Engineer: The target is a HicA family toxin from an Enterobacteriaceae type II toxin-antitoxin system: MALNTLIQTQHLCCILNLLCYYNSIINEQEDSVKYSEFLRWLKSQGVTIENARGGGSHRKATINGRMSIFPFHGSKEIPEGTRKSIIKDLGL

The starting binder is a nanobody, numbered sequentially along its chain: DVQLQASGGGSVQAGGSLRLSCVASQNVNRFLYMGWYRQVPGSQRERVALIDVGGTRYAGSVEGRFTISRDNAKNSIYLQMNNLKPEDSAVYYCRASTSDSYWGQGTQVTVSS

Where does it sit?

Analyst: Its CDR1 lies against target V33, F38 and W41, CDR2 beside E37 and R40, and CDR3 reaches E30 and I87. Binder Y37, R47 and R95 gather around target D31. Every structure and outcome here is predicted, and none rests on a binding measurement.

Engineer: The first candidate is S99→A in CDR3, where serine rests against target I87. Would that be a gain or a loss for binding?

Analyst: A predicted gain, so it becomes the running best. Alanine keeps the contact, and shedding a hydroxyl probably suits that hydrophobic neighbour.

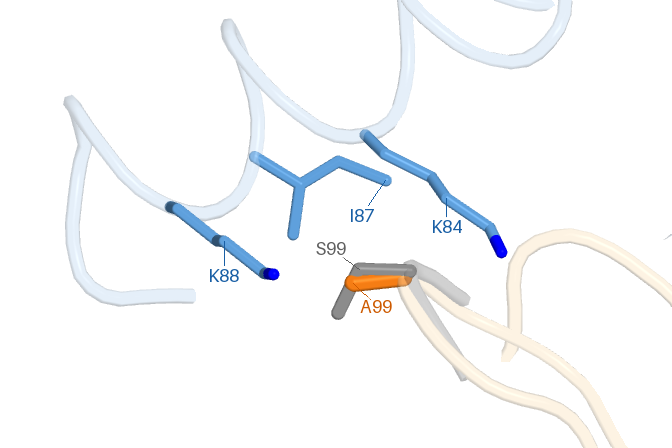
S99→A near target K84, I87 and K88, with the old side chain gray, the new one orange and target residues blue. Here and below, any dashes link polar atoms that lie close in one sampled model; the text counts only contacts that most of the models share.

Engineer: Next come N29→L, G54→D and T98→L. CDR1's N29 makes a backbone hydrogen bond to target Q45, CDR2's G54 grazes target E37 and R40, and CDR3's T98 grazes W41 and I87. Does complementarity improve?

Analyst: Yes, predicted binding improves, and all three carry forward. L29 keeps the backbone bond, L98 settles against target W41 and I87, and D54 forms a salt bridge with R40, though it sits near the like-charged E37. Binder L32 also reaches target R83, while V53 loses its backbone bond to R40. Added burial and charge pairing may both help, but the credit is shared.

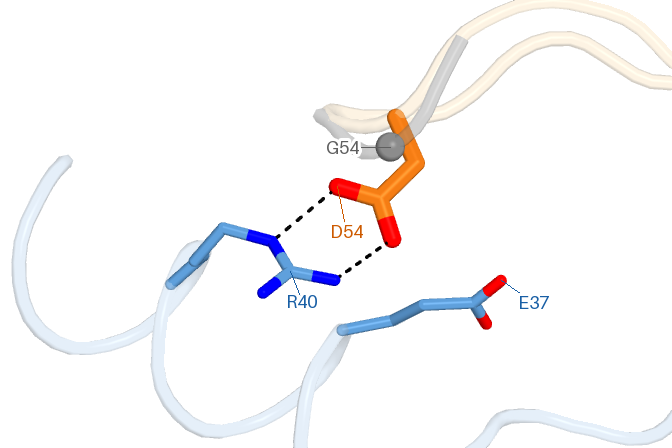
G54→D beside target E37 and R40.

Engineer: CDR3's D100 only brushes target E30. Would D100→N be preferred over the running best?

Analyst: No, they are predicted to bind about equally, so D100 stays. Asparagine is just as peripheral, which may be why removing the charge matters little.

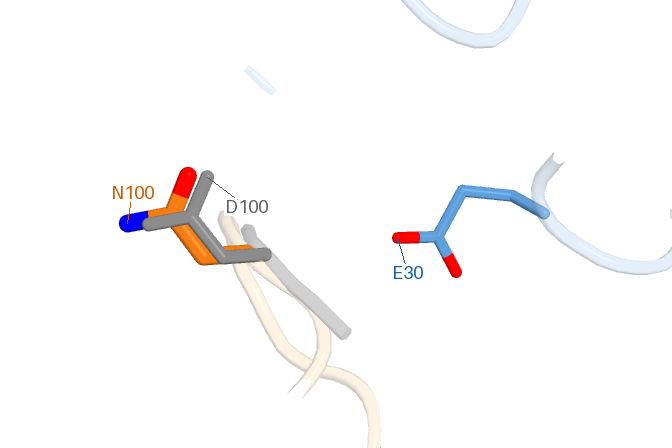
D100→N near target E30.

Engineer: Its neighbour S101 hydrogen-bonds to target E30. Does S101→R strengthen or weaken the complex?

Analyst: It weakens the modelled complex and is dropped. Arginine trades that bond for a salt bridge with target E80, and binder R57 pairs with E37. But binder Y33 loses its hydrogen bonds to target E30 and D31, and D54 stops packing against E37. The new bridges apparently fail to repay the disruption.

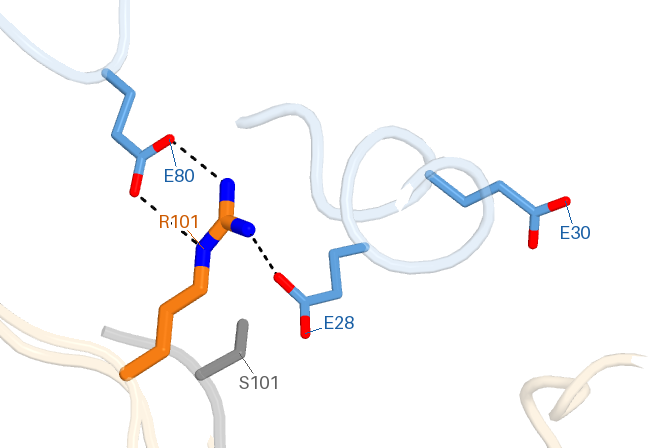
S101→R with target E28, E30 and E80.

Engineer: Now L32→I, D52→S, R57→K and S97→L. CDR1's L32 nestles among target V33, F38, W41 and R83. In CDR2, D52 sits near the like-charged target E37, and R57 hydrogen-bonds to the backbone of target S32. CDR3's S97 bonds to target E30. How does this candidate compare?

Analyst: It is predicted to bind better and becomes the running best. The pose shifts: I32 keeps the same partners, L97 lies against target R83, and L98 gains a backbone bond to it. S52 and K57 make no lasting contact, and binder Y33, L50 and V53 lose some interactions. Relieved repulsion and packing along R83 are plausible reasons, though this candidate cannot separate them.

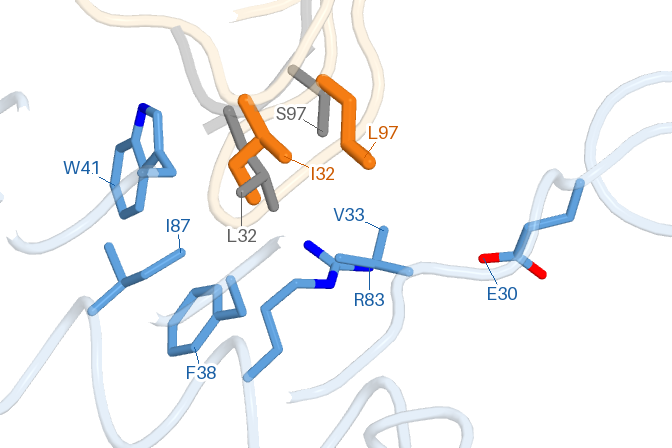
L32→I and S97→L among target E30, V33, F38, W41, R83 and I87.

Engineer: Take L29→Q, F31→Y, I32→F and A99→V. L29 and F31 make backbone bonds to target Q45 and W41, I32 occupies the V33, F38, W41 and R83 patch, and A99 touches I87 with a backbone bond to R83. Tighter or looser?

Analyst: Far looser in the prediction, so none is kept. Q29 holds its bond, but Y31 only skims target W41. V99 touches target K84 and I87, yet it, F32 and L97 all lose their hold on R83. Larger side chains may be crowding the loops away from that residue.

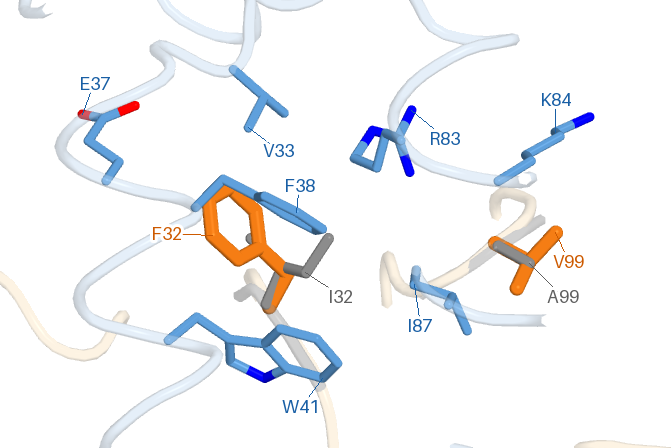
I32→F and A99→V near target V33, F38, W41, R83, K84 and I87, with the old binder laid onto the new pose.

Engineer: What about L29→N, I32→L and D54→G? These restore starting residues at the bond to target Q45, the hydrophobic patch and the bridge to target R40. Gain or loss?

Analyst: A predicted loss, and the running best stands. N29 keeps the backbone bond, but L32 misses target R83 and G54 has no side chain to pair with R40. Either lapse could contribute.

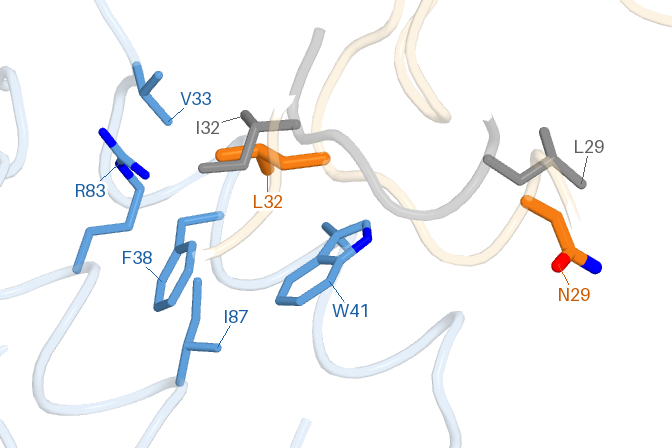
I32→L and L29→N, with target V33, F38, W41, R83 and I87.

Engineer: Consider F31→L, D54→E and L98→V. F31 bonds to target W41, D54 pairs with R40, and L98 leans on W41 while its backbone bonds to R83. Is the fit improved?

Analyst: No, predicted binding worsens greatly, and the set is discarded. L31 keeps its bond, E54 still bridges to target R40, and V98 still touches W41 but loses the bond to R83. Such modest contact changes do not fully explain so large a drop.

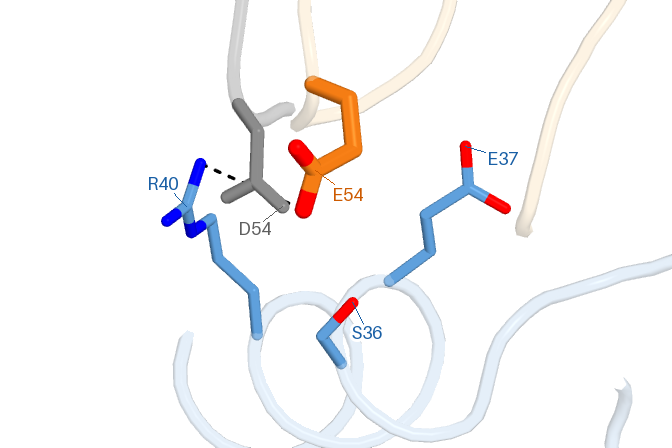
D54→E beside target S36, E37 and R40.

Engineer: Would I32→L alone, against target V33, F38, W41 and R83, be preferred?

Analyst: No, the running best is predicted to bind better. Leucine keeps the hydrophobic partners but loses target R83, and added contacts from binder V53 and D54 do not compensate. Leucine did reach R83 in an earlier design, so isoleucine's branching probably suits this particular pose.

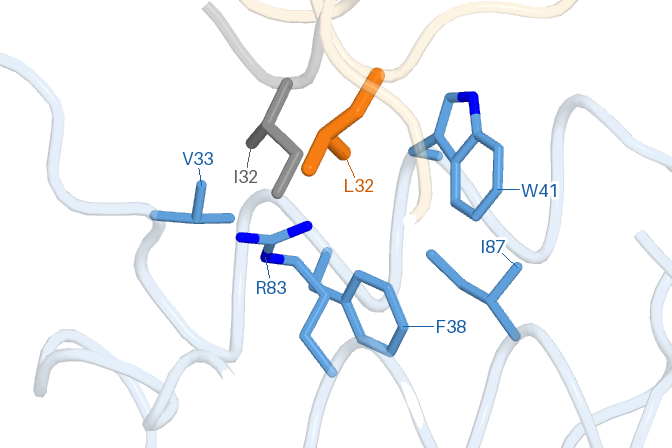
I32→L among target V33, F38, W41, R83 and I87.

Engineer: Next are F31→Y, I32→V, L50→R and L97→F. F31 bonds to target W41, I32 fills the patch, CDR2's L50 hardly reaches target D31, and L97 rests on R83. Stronger or weaker?

Analyst: Weaker, as modelled, so nothing carries forward. In a shifted pose, Y31 keeps its bond, R50 bridges to target D31 and E37, and F97 touches V33 and R83. V32 falls short of R83. That may matter, as may the cost of stripping water from the new charge pairs.

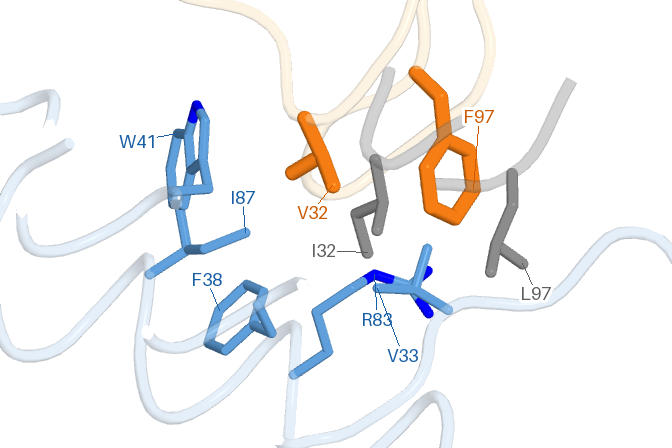
I32→V and L97→F with target V33, F38, W41, R83 and I87.

Engineer: Within CDR1, take L29→D, F31→G and Y33→K. L29 and F31 bond to target Q45 and W41, while Y33 now just grazes target D31 and V33. How does this compare?

Analyst: It is predicted to bind far worse and is set aside. No reliable pose emerges, so the new contacts are unknown. Glycine might loosen the loop, but the new charges could also be responsible.

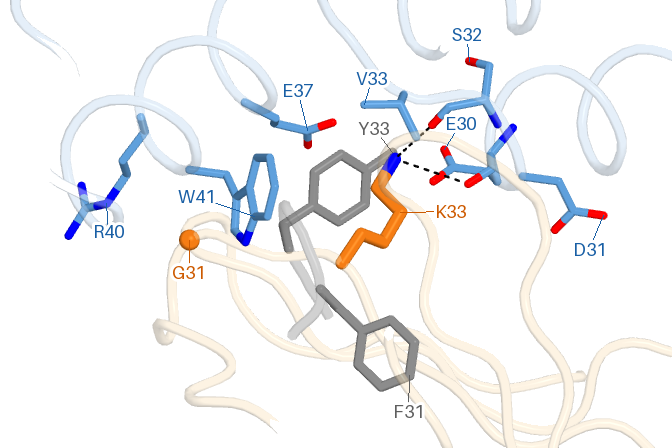
Y33→K and F31→G, with target E30, D31, S32, V33, E37, R40 and W41.

Engineer: In CDR3, R95 bridges to target D31, L97 lies on R83, and A99 contacts R83 and I87. With R95→L, L97→P and A99→L, is binding tighter or looser?

Analyst: Much looser by prediction, with no trustworthy pose, so these are rejected. Leucine cannot replace the salt bridge, proline restricts the backbone, and position 99 grows bulkier. Any of these might unseat the loop.

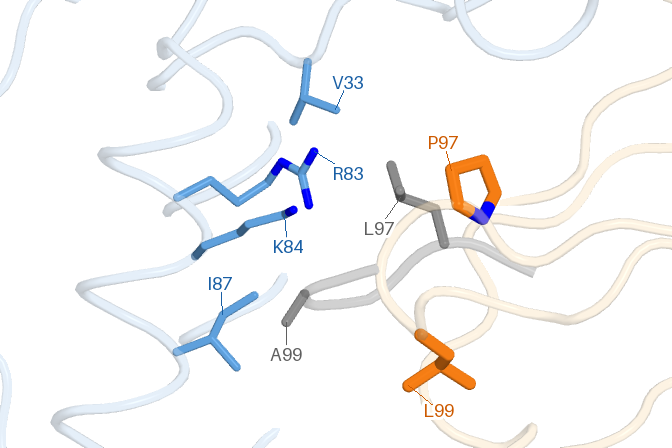
A99→L and L97→P near target V33, R83, K84 and I87, with the variant laid onto the earlier design's pose.

Engineer: Would F31→M, Y33→K and D54→R be a gain or a loss? The old residues bond to target W41, graze D31 and V33, and pair with R40, respectively.

Analyst: A computed loss, leaving the running best unchanged. The pose moves, M31 keeps its bond, and K33 bridges to target E37 and bonds to the backbone of E30 and S32. However, R54 faces the like-charged target R40, binder D100 nears E80, and L97 leaves R83. Repulsion and lost packing probably outweigh the additions.

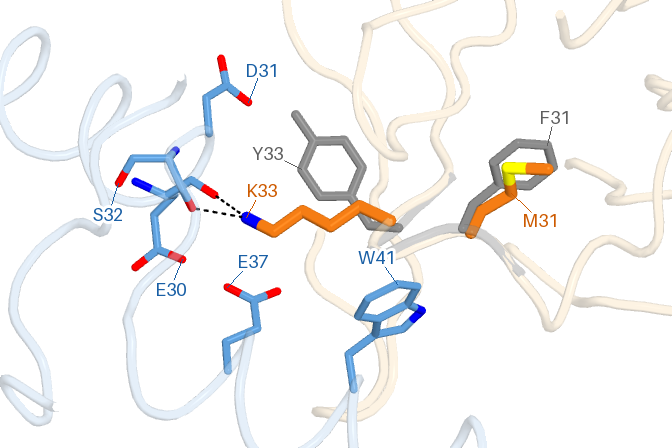
Y33→K and F31→M near target E30, D31, S32, E37 and W41, with the old binder laid onto the new pose.

Engineer: Now I32→T, V53→T, L98→M and A99→K. I32 sits in the patch, V53 against target R40, L98 against W41, and A99 against I87. Does complementarity improve?

Analyst: No, expected binding falls sharply, and none is retained. The pose is too uncertain to assign contacts. Putting polar groups at nonpolar contacts is a likely cost, particularly with lysine near target R83 and K84.

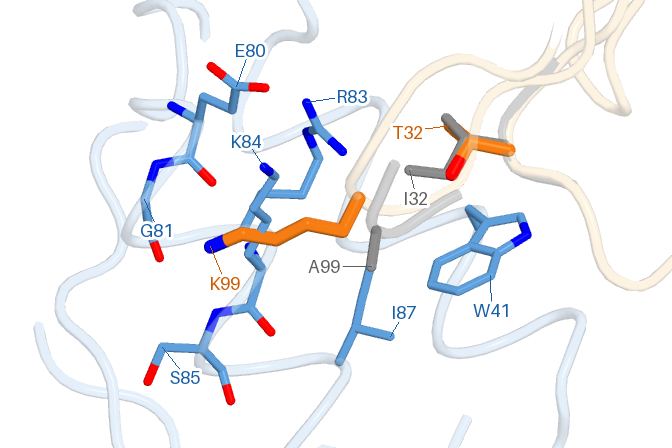
I32→T and A99→K near target W41, R83, K84 and I87, with the variant laid onto the earlier design's pose.

Engineer: Would I32→A by itself, at target V33, F38, W41 and R83, be preferred?

Analyst: No, the running best is predicted to bind far better. Alanine reaches only target W41, the pose shifts, and framework R47 loses its bridge to target D31. This suggests that filling the patch holds the wider interface in place.

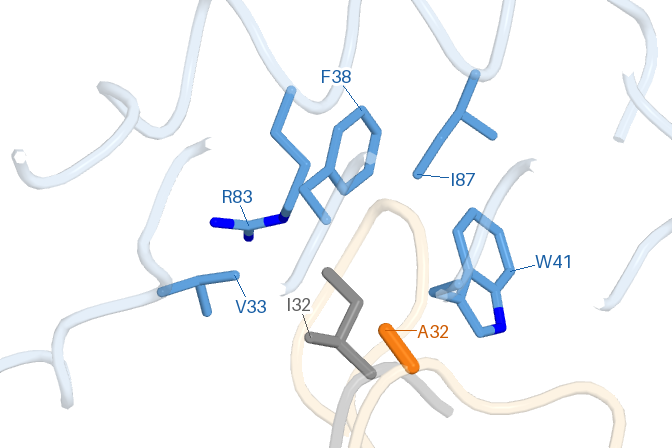
I32→A among target V33, F38, W41, R83 and I87.

Engineer: Take R30→K, I32→F and Y33→R. R30 makes a backbone bond to target W41, I32 fills the patch, and Y33 skims target D31 and V33. Is the complex strengthened or weakened?

Analyst: Weakened in the model, so these are dropped. With the pose shifted, R33 bridges to target E37 and bonds to the backbone of D31 and S32. K30 loses the W41 bond, and F32 touches E37 instead of R83. New polar contacts again seem unable to offset a disturbed core.

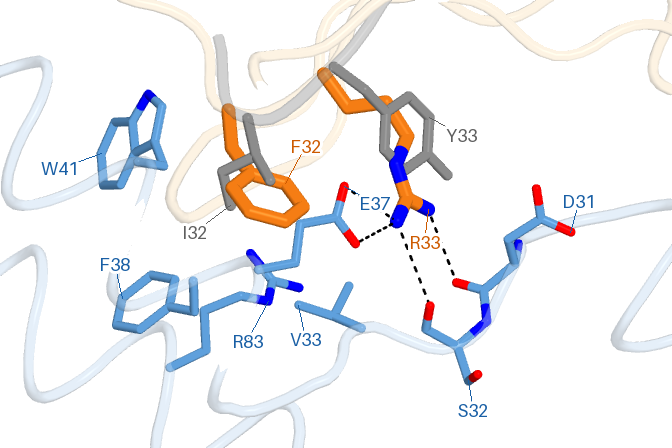
I32→F and Y33→R with target D31, S32, V33, E37, F38, W41 and R83.

Engineer: Which design is best overall?

Analyst: The fifth candidate, carrying N29→L, L32→I, D52→S, G54→D, R57→K, S97→L, T98→L and S99→A. It has a confidently modelled interface and is predicted to bind far better than the start.

Its sequence is: DVQLQASGGGSVQAGGSLRLSCVASQNVLRFIYMGWYRQVPGSQRERVALISVDGTKYAGSVEGRFTISRDNAKNSIYLQMNNLKPEDSAVYYCRALLADSYWGQGTQVTVSS

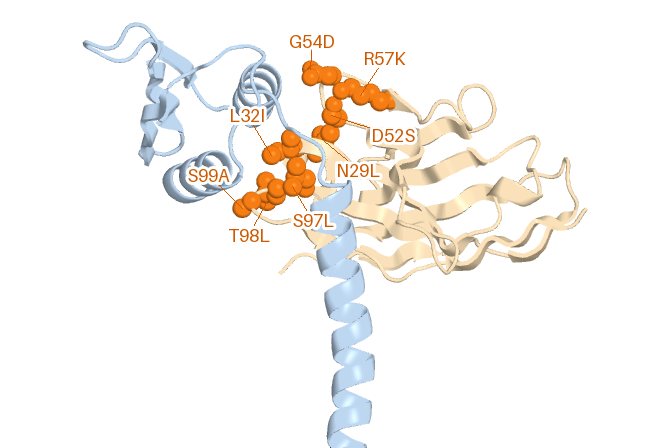
The whole complex, with the target pale blue, the binder pale orange and side chains that differ from the start as orange spheres.

Engineer: What does this target want from a binder?

Analyst: The predictions favor a closely fitted hydrophobic core. Single substitutions support isoleucine over leucine or alanine at binder position 32, against target V33, F38, W41 and R83, and alanine over serine at 99, beside I87. Evidence from combined substitutions points to leucines at 97 and 98 along target R83 and W41, an aspartate at 54 facing R40, and a neutral residue at 52.

The favored design also keeps backbone bonds from binder positions 29 to 31 to target Q45 and W41, with binder Y37, R47 and R95 around target D31. The predictions argue against shrinking position 32, and less directly against bulky or polar residues at 32 and 99. They also discourage adding positive charges at 33, 50, 54 or 101, since no such candidate improves on the running best, even when new salt bridges form.